# Antibody Fv variants against bacterial HU-beta

The starting design was an antibody Fv seated across a helix and the neighboring strands and loop of the bacterial DNA-binding protein HU-beta. Every structure and binding outcome here was computed, with nothing measured.

Target sequence: MNKSELIEAIANGSGVTKADASRVLDTFMTTVTDALRSGDQVVLPGFGSFSTGNRSARTGRNPQTGETIEIKASRVAKFKAGKSLKEAVQEA

Starting design: VH: QVQLVQSGAEMKKPGSSVKVSCKASGGNFIDYEYDWVRQAPGQGLEWMGGIAPLLRYIKYAEKFQGRLTITADRATNTAYMELSSLRFEDTAIYYCAREAVIGPMDVPLAYWGQGTLVTVSS VL: DIVMTQSPLSLPVTPGEPASISCRSNQSLLDDDGDTELNWYLQRPGQSPQVLIYFASNRFPGVPDRFSGSGSGTDFTLKISRVEAEDVGVYYCMQSVTKSITFGPGTKVDIK

The prefixes H: and L: mark the binder's heavy and light chains, each numbered sequentially. Unprefixed residues belong to the target.

H:D31, H:Y32 and H:V101 surrounded P45 in the target loop, and the backbones of H:D31 and G46 shared a hydrogen bond. H:L55 and H:Y57 lay along the helix, where H:K59 formed a salt bridge with E87. Acidic CDR-L1 residues paired with K80, K83 and K86, while both CDR3 loops hydrogen-bonded to K83.

## Variant 1: E to T at H:33, L to Y at H:55

Swapping E to T at position H:33 and L to Y at H:55 left the ranking about the same. Threonine gave up a hydrogen bond to S84 but removed a negative charge near E87. Tyrosine kept leucine's contacts with S84 and L85, reached A88 and hydrogen-bonded to the G46 backbone. Gains and losses may have canceled, and the starting design remained the current lead.

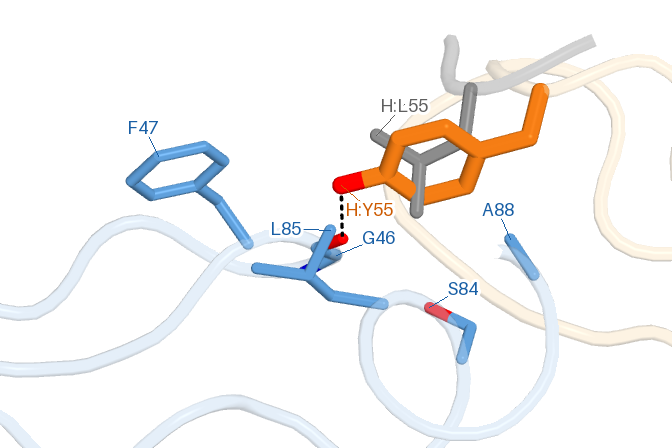
The L to Y swap at H:55 near G46, S84, L85 and A88, with the old side chain gray, the new one orange and target residues blue. The close-ups each come from a single predicted structure, whose polar contacts are dashed; the description keeps to bonds found in a majority of the models.

## Variant 2: E to L at L:37

Changing E to L at position L:37 was predicted to boost binding. Glutamate had formed a salt bridge with K83, whereas leucine made no lasting target contact. Elsewhere, H:Y57 gained a hydrogen bond to E87. Possibly the salt bridge had not repaid the cost of shielding glutamate from water. This variant became the current lead.

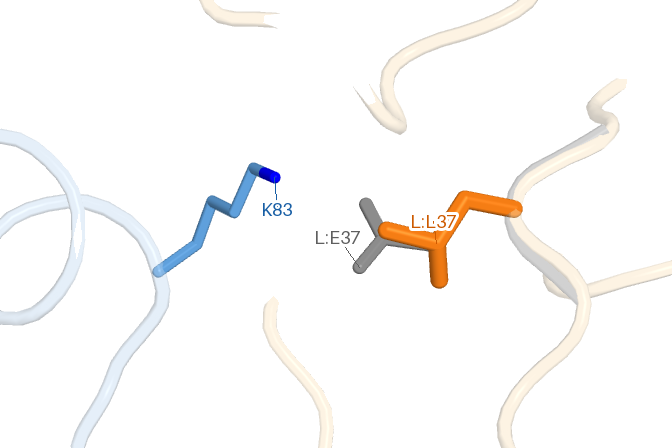
The E to L swap at L:37 beside target K83.

## Variant 3: D to R at H:31, Y to R at H:32

The variant with D to R at position H:31 and Y to R at H:32 ranked far worse and was dropped. H:R32 still rested against P45, but H:R31 only grazed it and lost the backbone hydrogen bond to G46. Adjacent long, charged side chains probably suited this small, nonpolar loop poorly.

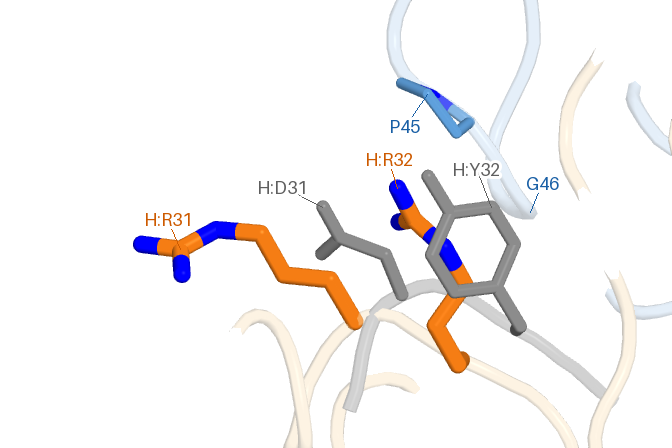
The D to R swap at H:31 and Y to R swap at H:32, with P45 and G46.

## Variant 4: D to V at H:31, D to E at L:33

Together, D to V at position H:31 and D to E at L:33 made little difference in silico. Valine preserved the P45 contact and the G46 backbone bond. Glutamate stayed against K80 and kept the K86 salt bridge, adding some packing there. The interactions were largely conserved, and the current lead stood.

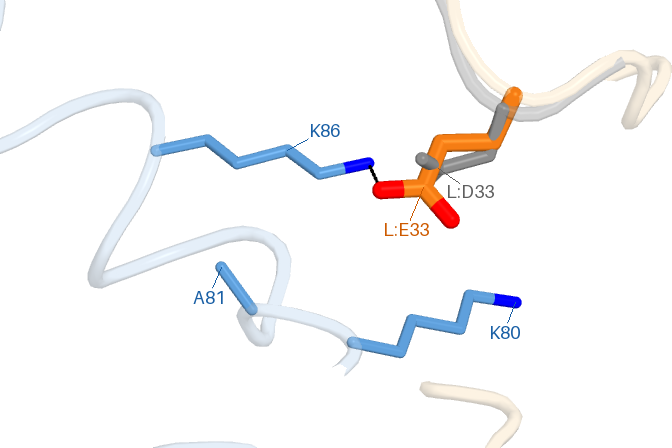
The D to E swap at L:33, with K80, A81 and K86.

## Variant 5: L to I at H:55, K to R at L:99

The calculation strongly disfavored L to I at position H:55 combined with K to R at L:99. Locally little changed: isoleucine added F47 to the S84 and L85 contacts, and arginine stayed against E87. However, H:Y57 traded its hydrogen bond with E87 for one with E91, and H:D106 lost its bond to the K83 backbone. These indirect shifts may explain the cost of such conservative swaps, and neither was kept.

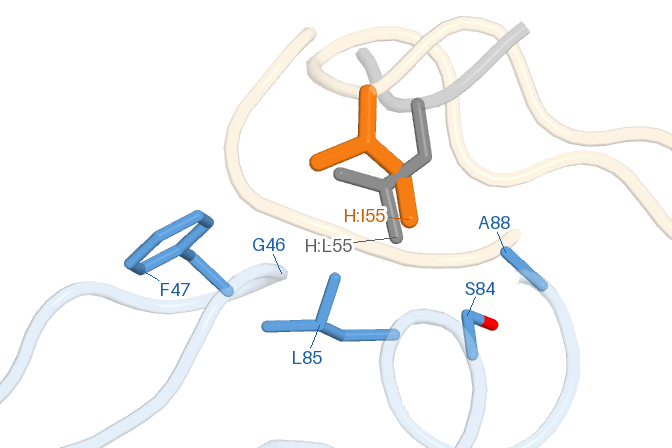
The L to I swap at H:55 among F47, S84 and L85.

## Variant 6: G to V at H:103, S to E at L:96

Swapping G to V at position H:103 and S to E at L:96 was expected to reduce affinity. Valine settled against Q41 and V43, which glycine had only brushed, and L:E96 retained the backbone hydrogen bond to K83. The contacts did not explain the decline. The current lead was unchanged.

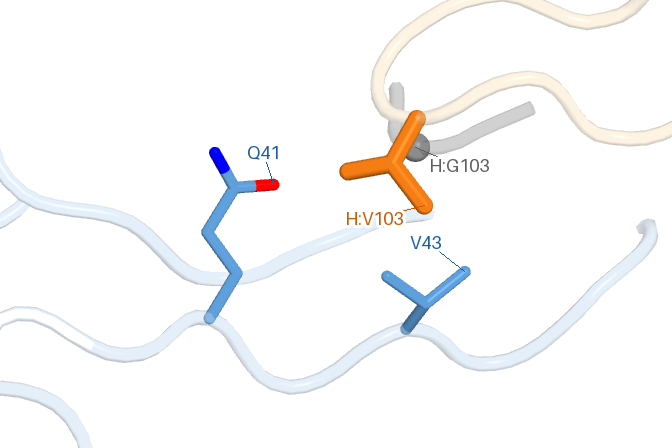
The G to V swap at H:103 next to Q41 and V43.

## Variant 7: L to F at H:55, V to H at H:101

With L to F at position H:55 and V to H at H:101, the design underperformed in silico and was set aside. Phenylalanine added contacts with G46 and F47, and histidine met P45 as valine had. Yet H:D31 lost its hold on P45 and G46, and H:E33 its hydrogen bond to S84. One or both rings may have displaced these neighbors.

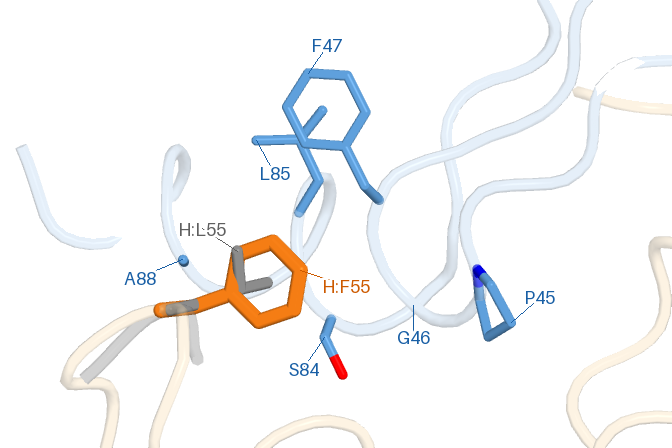
The L to F swap at H:55, with G46, F47, S84 and L85.

## Variant 8: D to N at L:31, K to Y at L:99

Pairing D to N at position L:31 with K to Y at L:99 was predicted to diminish binding. In the current lead, L:D31 formed a salt bridge with K86, which neutral asparagine could not replace. Tyrosine scarcely reached E87, where lysine had rested, and H:Y57 lost its bond to that residue. Poorer charge matching was a plausible cause, and both swaps were discarded.

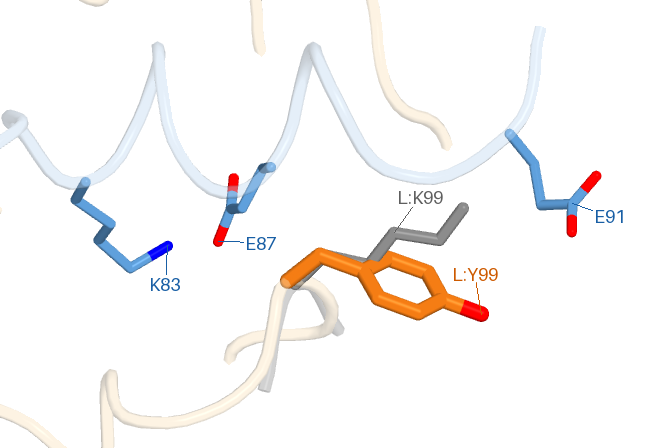
The K to Y swap at L:99, with K83, E87 and E91.

## Variant 9: L to E at H:54, S to D at L:96

The combination of L to E at position H:54 and S to D at L:96 ranked worse and was not adopted. Leucine's faint contact with P45 and G46 disappeared, as did the backbone bond between H:D31 and G46. L:D96 still bonded to K83 through its backbone. A charge beside the nonpolar loop may have unsettled the fit.

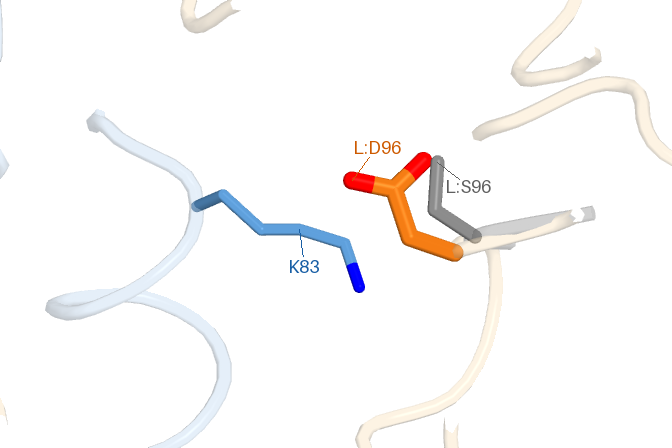
The S to D swap at L:96 beside K83.

## Variant 10: D to S at H:31

On its own, D to S at position H:31 ranked about level with the current lead, which stayed in place. Serine lost the packing against P45 but preserved the G46 hydrogen bond. This suggested that the backbone mattered more here than the aspartate side chain.

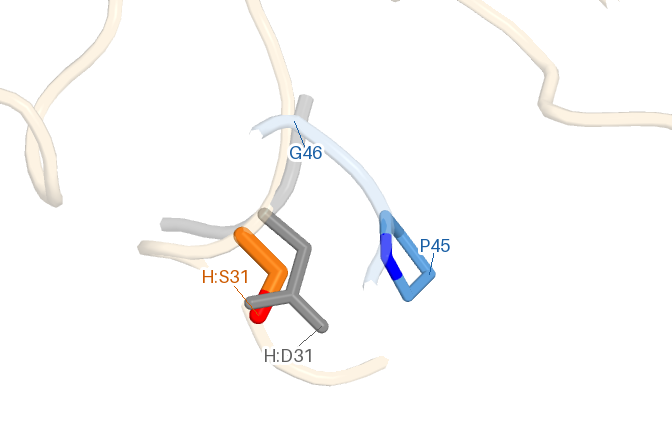
The D to S swap at H:31, with P45 and G46.

## Variant 11: L to M at H:55, G to A at H:103

Changing L to M at position H:55 and G to A at H:103 was disfavored by the calculation. Methionine added F47, alanine leaned on V43, and L:D33 exchanged packing against K80 for a salt bridge. H:Y57 lost its hydrogen bond to E87, which may have outweighed these gains. Neither swap was carried forward.

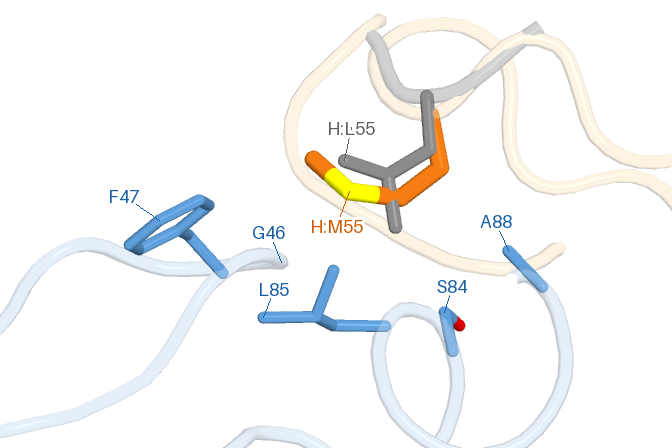
The L to M swap at H:55 among F47, S84 and L85.

## Variant 12: Y to L at H:32, D to E at L:33

A variant carrying Y to L at position H:32 and D to E at L:33 underperformed in silico and was dropped. Leucine still met P45, but the H:D31 bond to G46 was lost. L:E33 stayed against K80 without the K86 salt bridge. Its tolerance in variant 4 cast suspicion on removing the tyrosine, although that swap was not isolated.

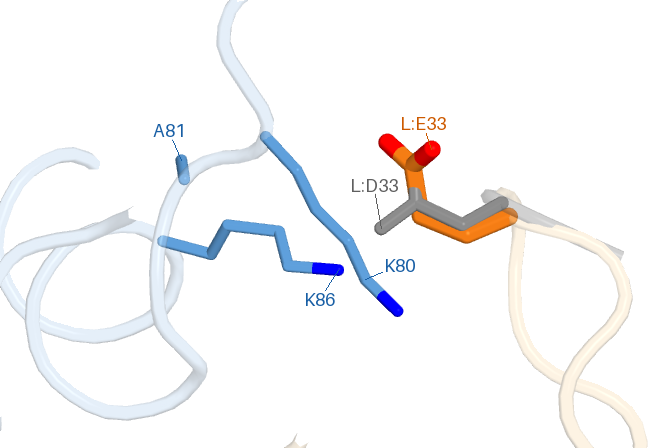
The D to E swap at L:33 near K80, A81 and K86.

## Variant 13: P to M at H:104, T to A at L:98

Swapping P to M at position H:104 and T to A at L:98 was expected to enhance affinity. Proline had only skimmed the target. Methionine lay across Q41, S49 and S51 and made a backbone hydrogen bond to K80. Alanine, like threonine, only brushed K83 and E87. Better coverage of the strands by a long, flexible side chain was a plausible reason, though either swap could have contributed. Both entered the current lead.

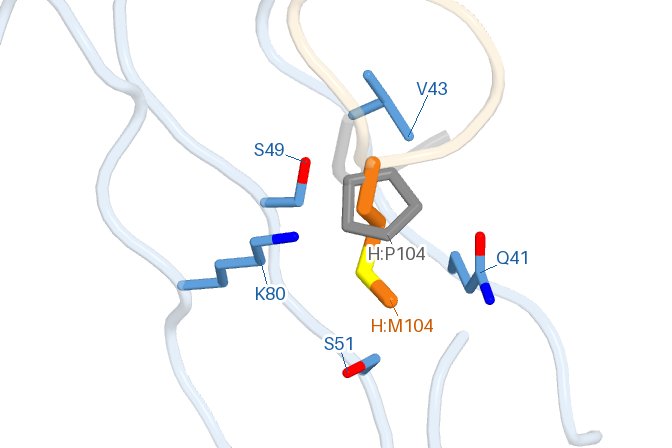
The P to M swap at H:104, with Q41, S49, S51 and K80.

## Variant 14: M to L at H:104, D to N at H:106

With M to L at position H:104 and D to N at H:106, the design ranked worse than the current lead. Leucine kept Q41 but lost S49, S51 and the bond to K80, while asparagine preserved the bond to the K83 backbone. Branched leucine seemed to lack methionine's reach, although removing a negative charge near K83 may also have mattered. Neither swap was retained.

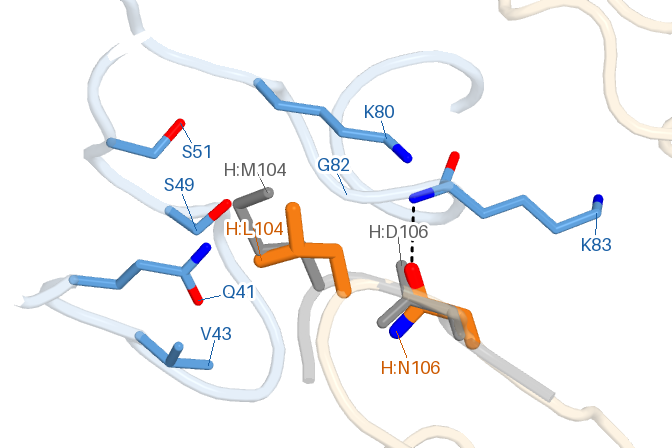
The M to L swap at H:104 and D to N swap at H:106, with Q41, S49, S51, K80 and K83.

## Variant 15: D to S at L:31, L to F at L:37

Combining D to S at position L:31 with L to F at L:37 was predicted to diminish binding, so the current lead stood. Phenylalanine pressed closer to K83, but serine gave up the K86 salt bridge. H:M104 also lost its bond to K80, and L:D33 its packing there. The added bulk apparently did not compensate.

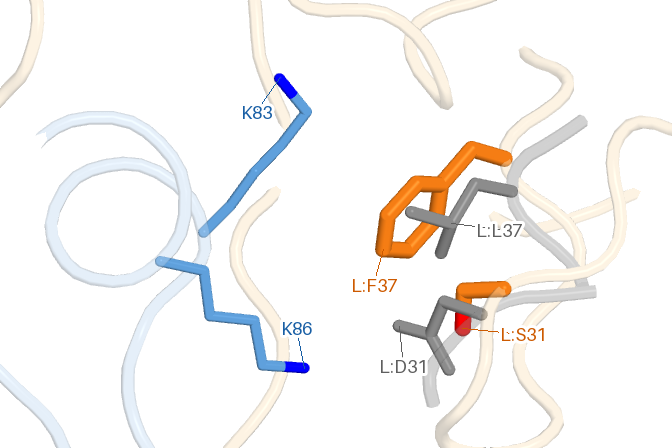
The L to F swap at L:37 and D to S swap at L:31, with K83 and K86.

## Variant 16: V to W at H:101, D to S at L:32

The variant with V to W at position H:101 and D to S at L:32 outperformed the current lead in silico and replaced it. Valine had rested against P45, whereas tryptophan also covered V43, G46, G48 and G82. Glycines leave backbone exposed, offering a surface suited to a broad, flat ring. That fit may have outweighed losing the L:D32 salt bridge to K86 and the H:M104 bond to K80, though the swaps were not tested separately.

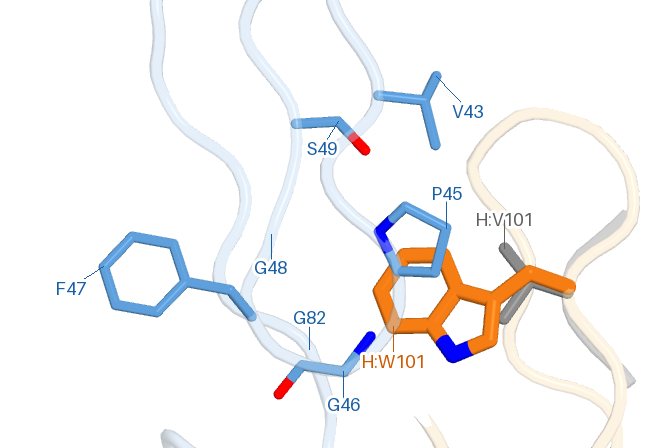
The V to W swap at H:101, with V43, P45, G46, G48 and G82.

## Variant 17: A to F at H:52, S to Q at L:96

Changing A to F at position H:52 and S to Q at L:96 was expected to reduce affinity sharply. Alanine had just grazed S84, while phenylalanine pressed against it and G46. Glutamine kept the backbone bond to K83 and added packing. Meanwhile, H:D31 lost P45 and G46, and H:W101 lost G48, suggesting crowding around the target loop. Both swaps were rejected.

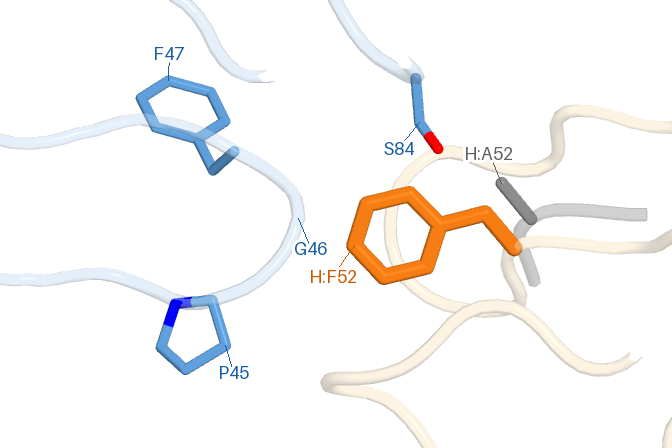
The A to F swap at H:52, with P45, G46, F47 and S84.

## The final design

Variant 16 was the overall best, ranking far better than the start with a confidently predicted interface. It carried H:W101, H:M104, L:S32, L:L37 and L:A98. In its model, L:L37 rested against K83, the L:A98 backbone hydrogen-bonded to that lysine, and L:K99 formed a salt bridge with E91.

Final sequence: VH: QVQLVQSGAEMKKPGSSVKVSCKASGGNFIDYEYDWVRQAPGQGLEWMGGIAPLLRYIKYAEKFQGRLTITADRATNTAYMELSSLRFEDTAIYYCAREAWIGMMDVPLAYWGQGTLVTVSS VL: DIVMTQSPLSLPVTPGEPASISCRSNQSLLDSDGDTLLNWYLQRPGQSPQVLIYFASNRFPGVPDRFSGSGSGTDFTLKISRVEAEDVGVYYCMQSVAKSITFGPGTKVDIK

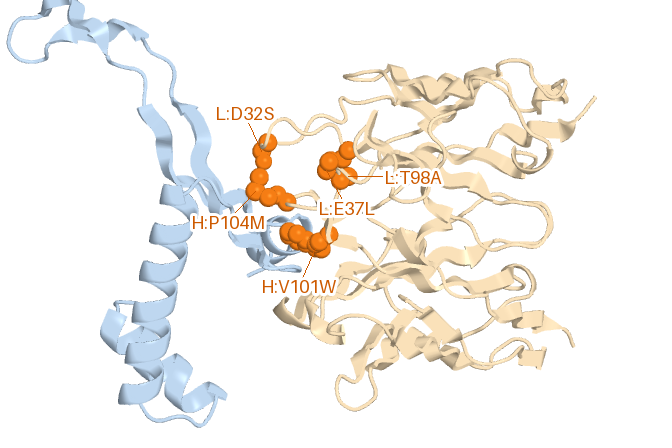
The final complex, with the target pale blue, the binder pale orange and side chains that differ from the start as orange spheres.

## What HU-beta wanted from a binder

The predictions favored a broad aromatic at H:101 over the glycine-rich surface near P45, and a long, flexible side chain at H:104 reaching S49 and S51, though each arrived with a partner swap. They also favored designs that kept acids at L:31, L:33 and L:35 facing K80 and K86. Not every salt bridge was needed: leucine ranked above glutamate at L:37, and serine was accommodated at L:32. K83 remained hydrogen-bonded to H:D106 and the CDR-L3 backbone.

Along the helix, the preferred designs kept H:L55 against S84 and L85, with H:Y57, H:K59 and L:K99 around E87. Position H:31 tolerated aspartate, valine or serine with its backbone bond to G46 intact.

The calculation disfavored paired arginines at H:31 and H:32, as well as combinations that put a ring at H:52, an acid at H:54 or a larger side chain at L:96. Every variant that broke the H:31 bond to G46 or the H:Y57 bond to E87 ranked worse, so the predictions favored extra packing only where those bonds survived.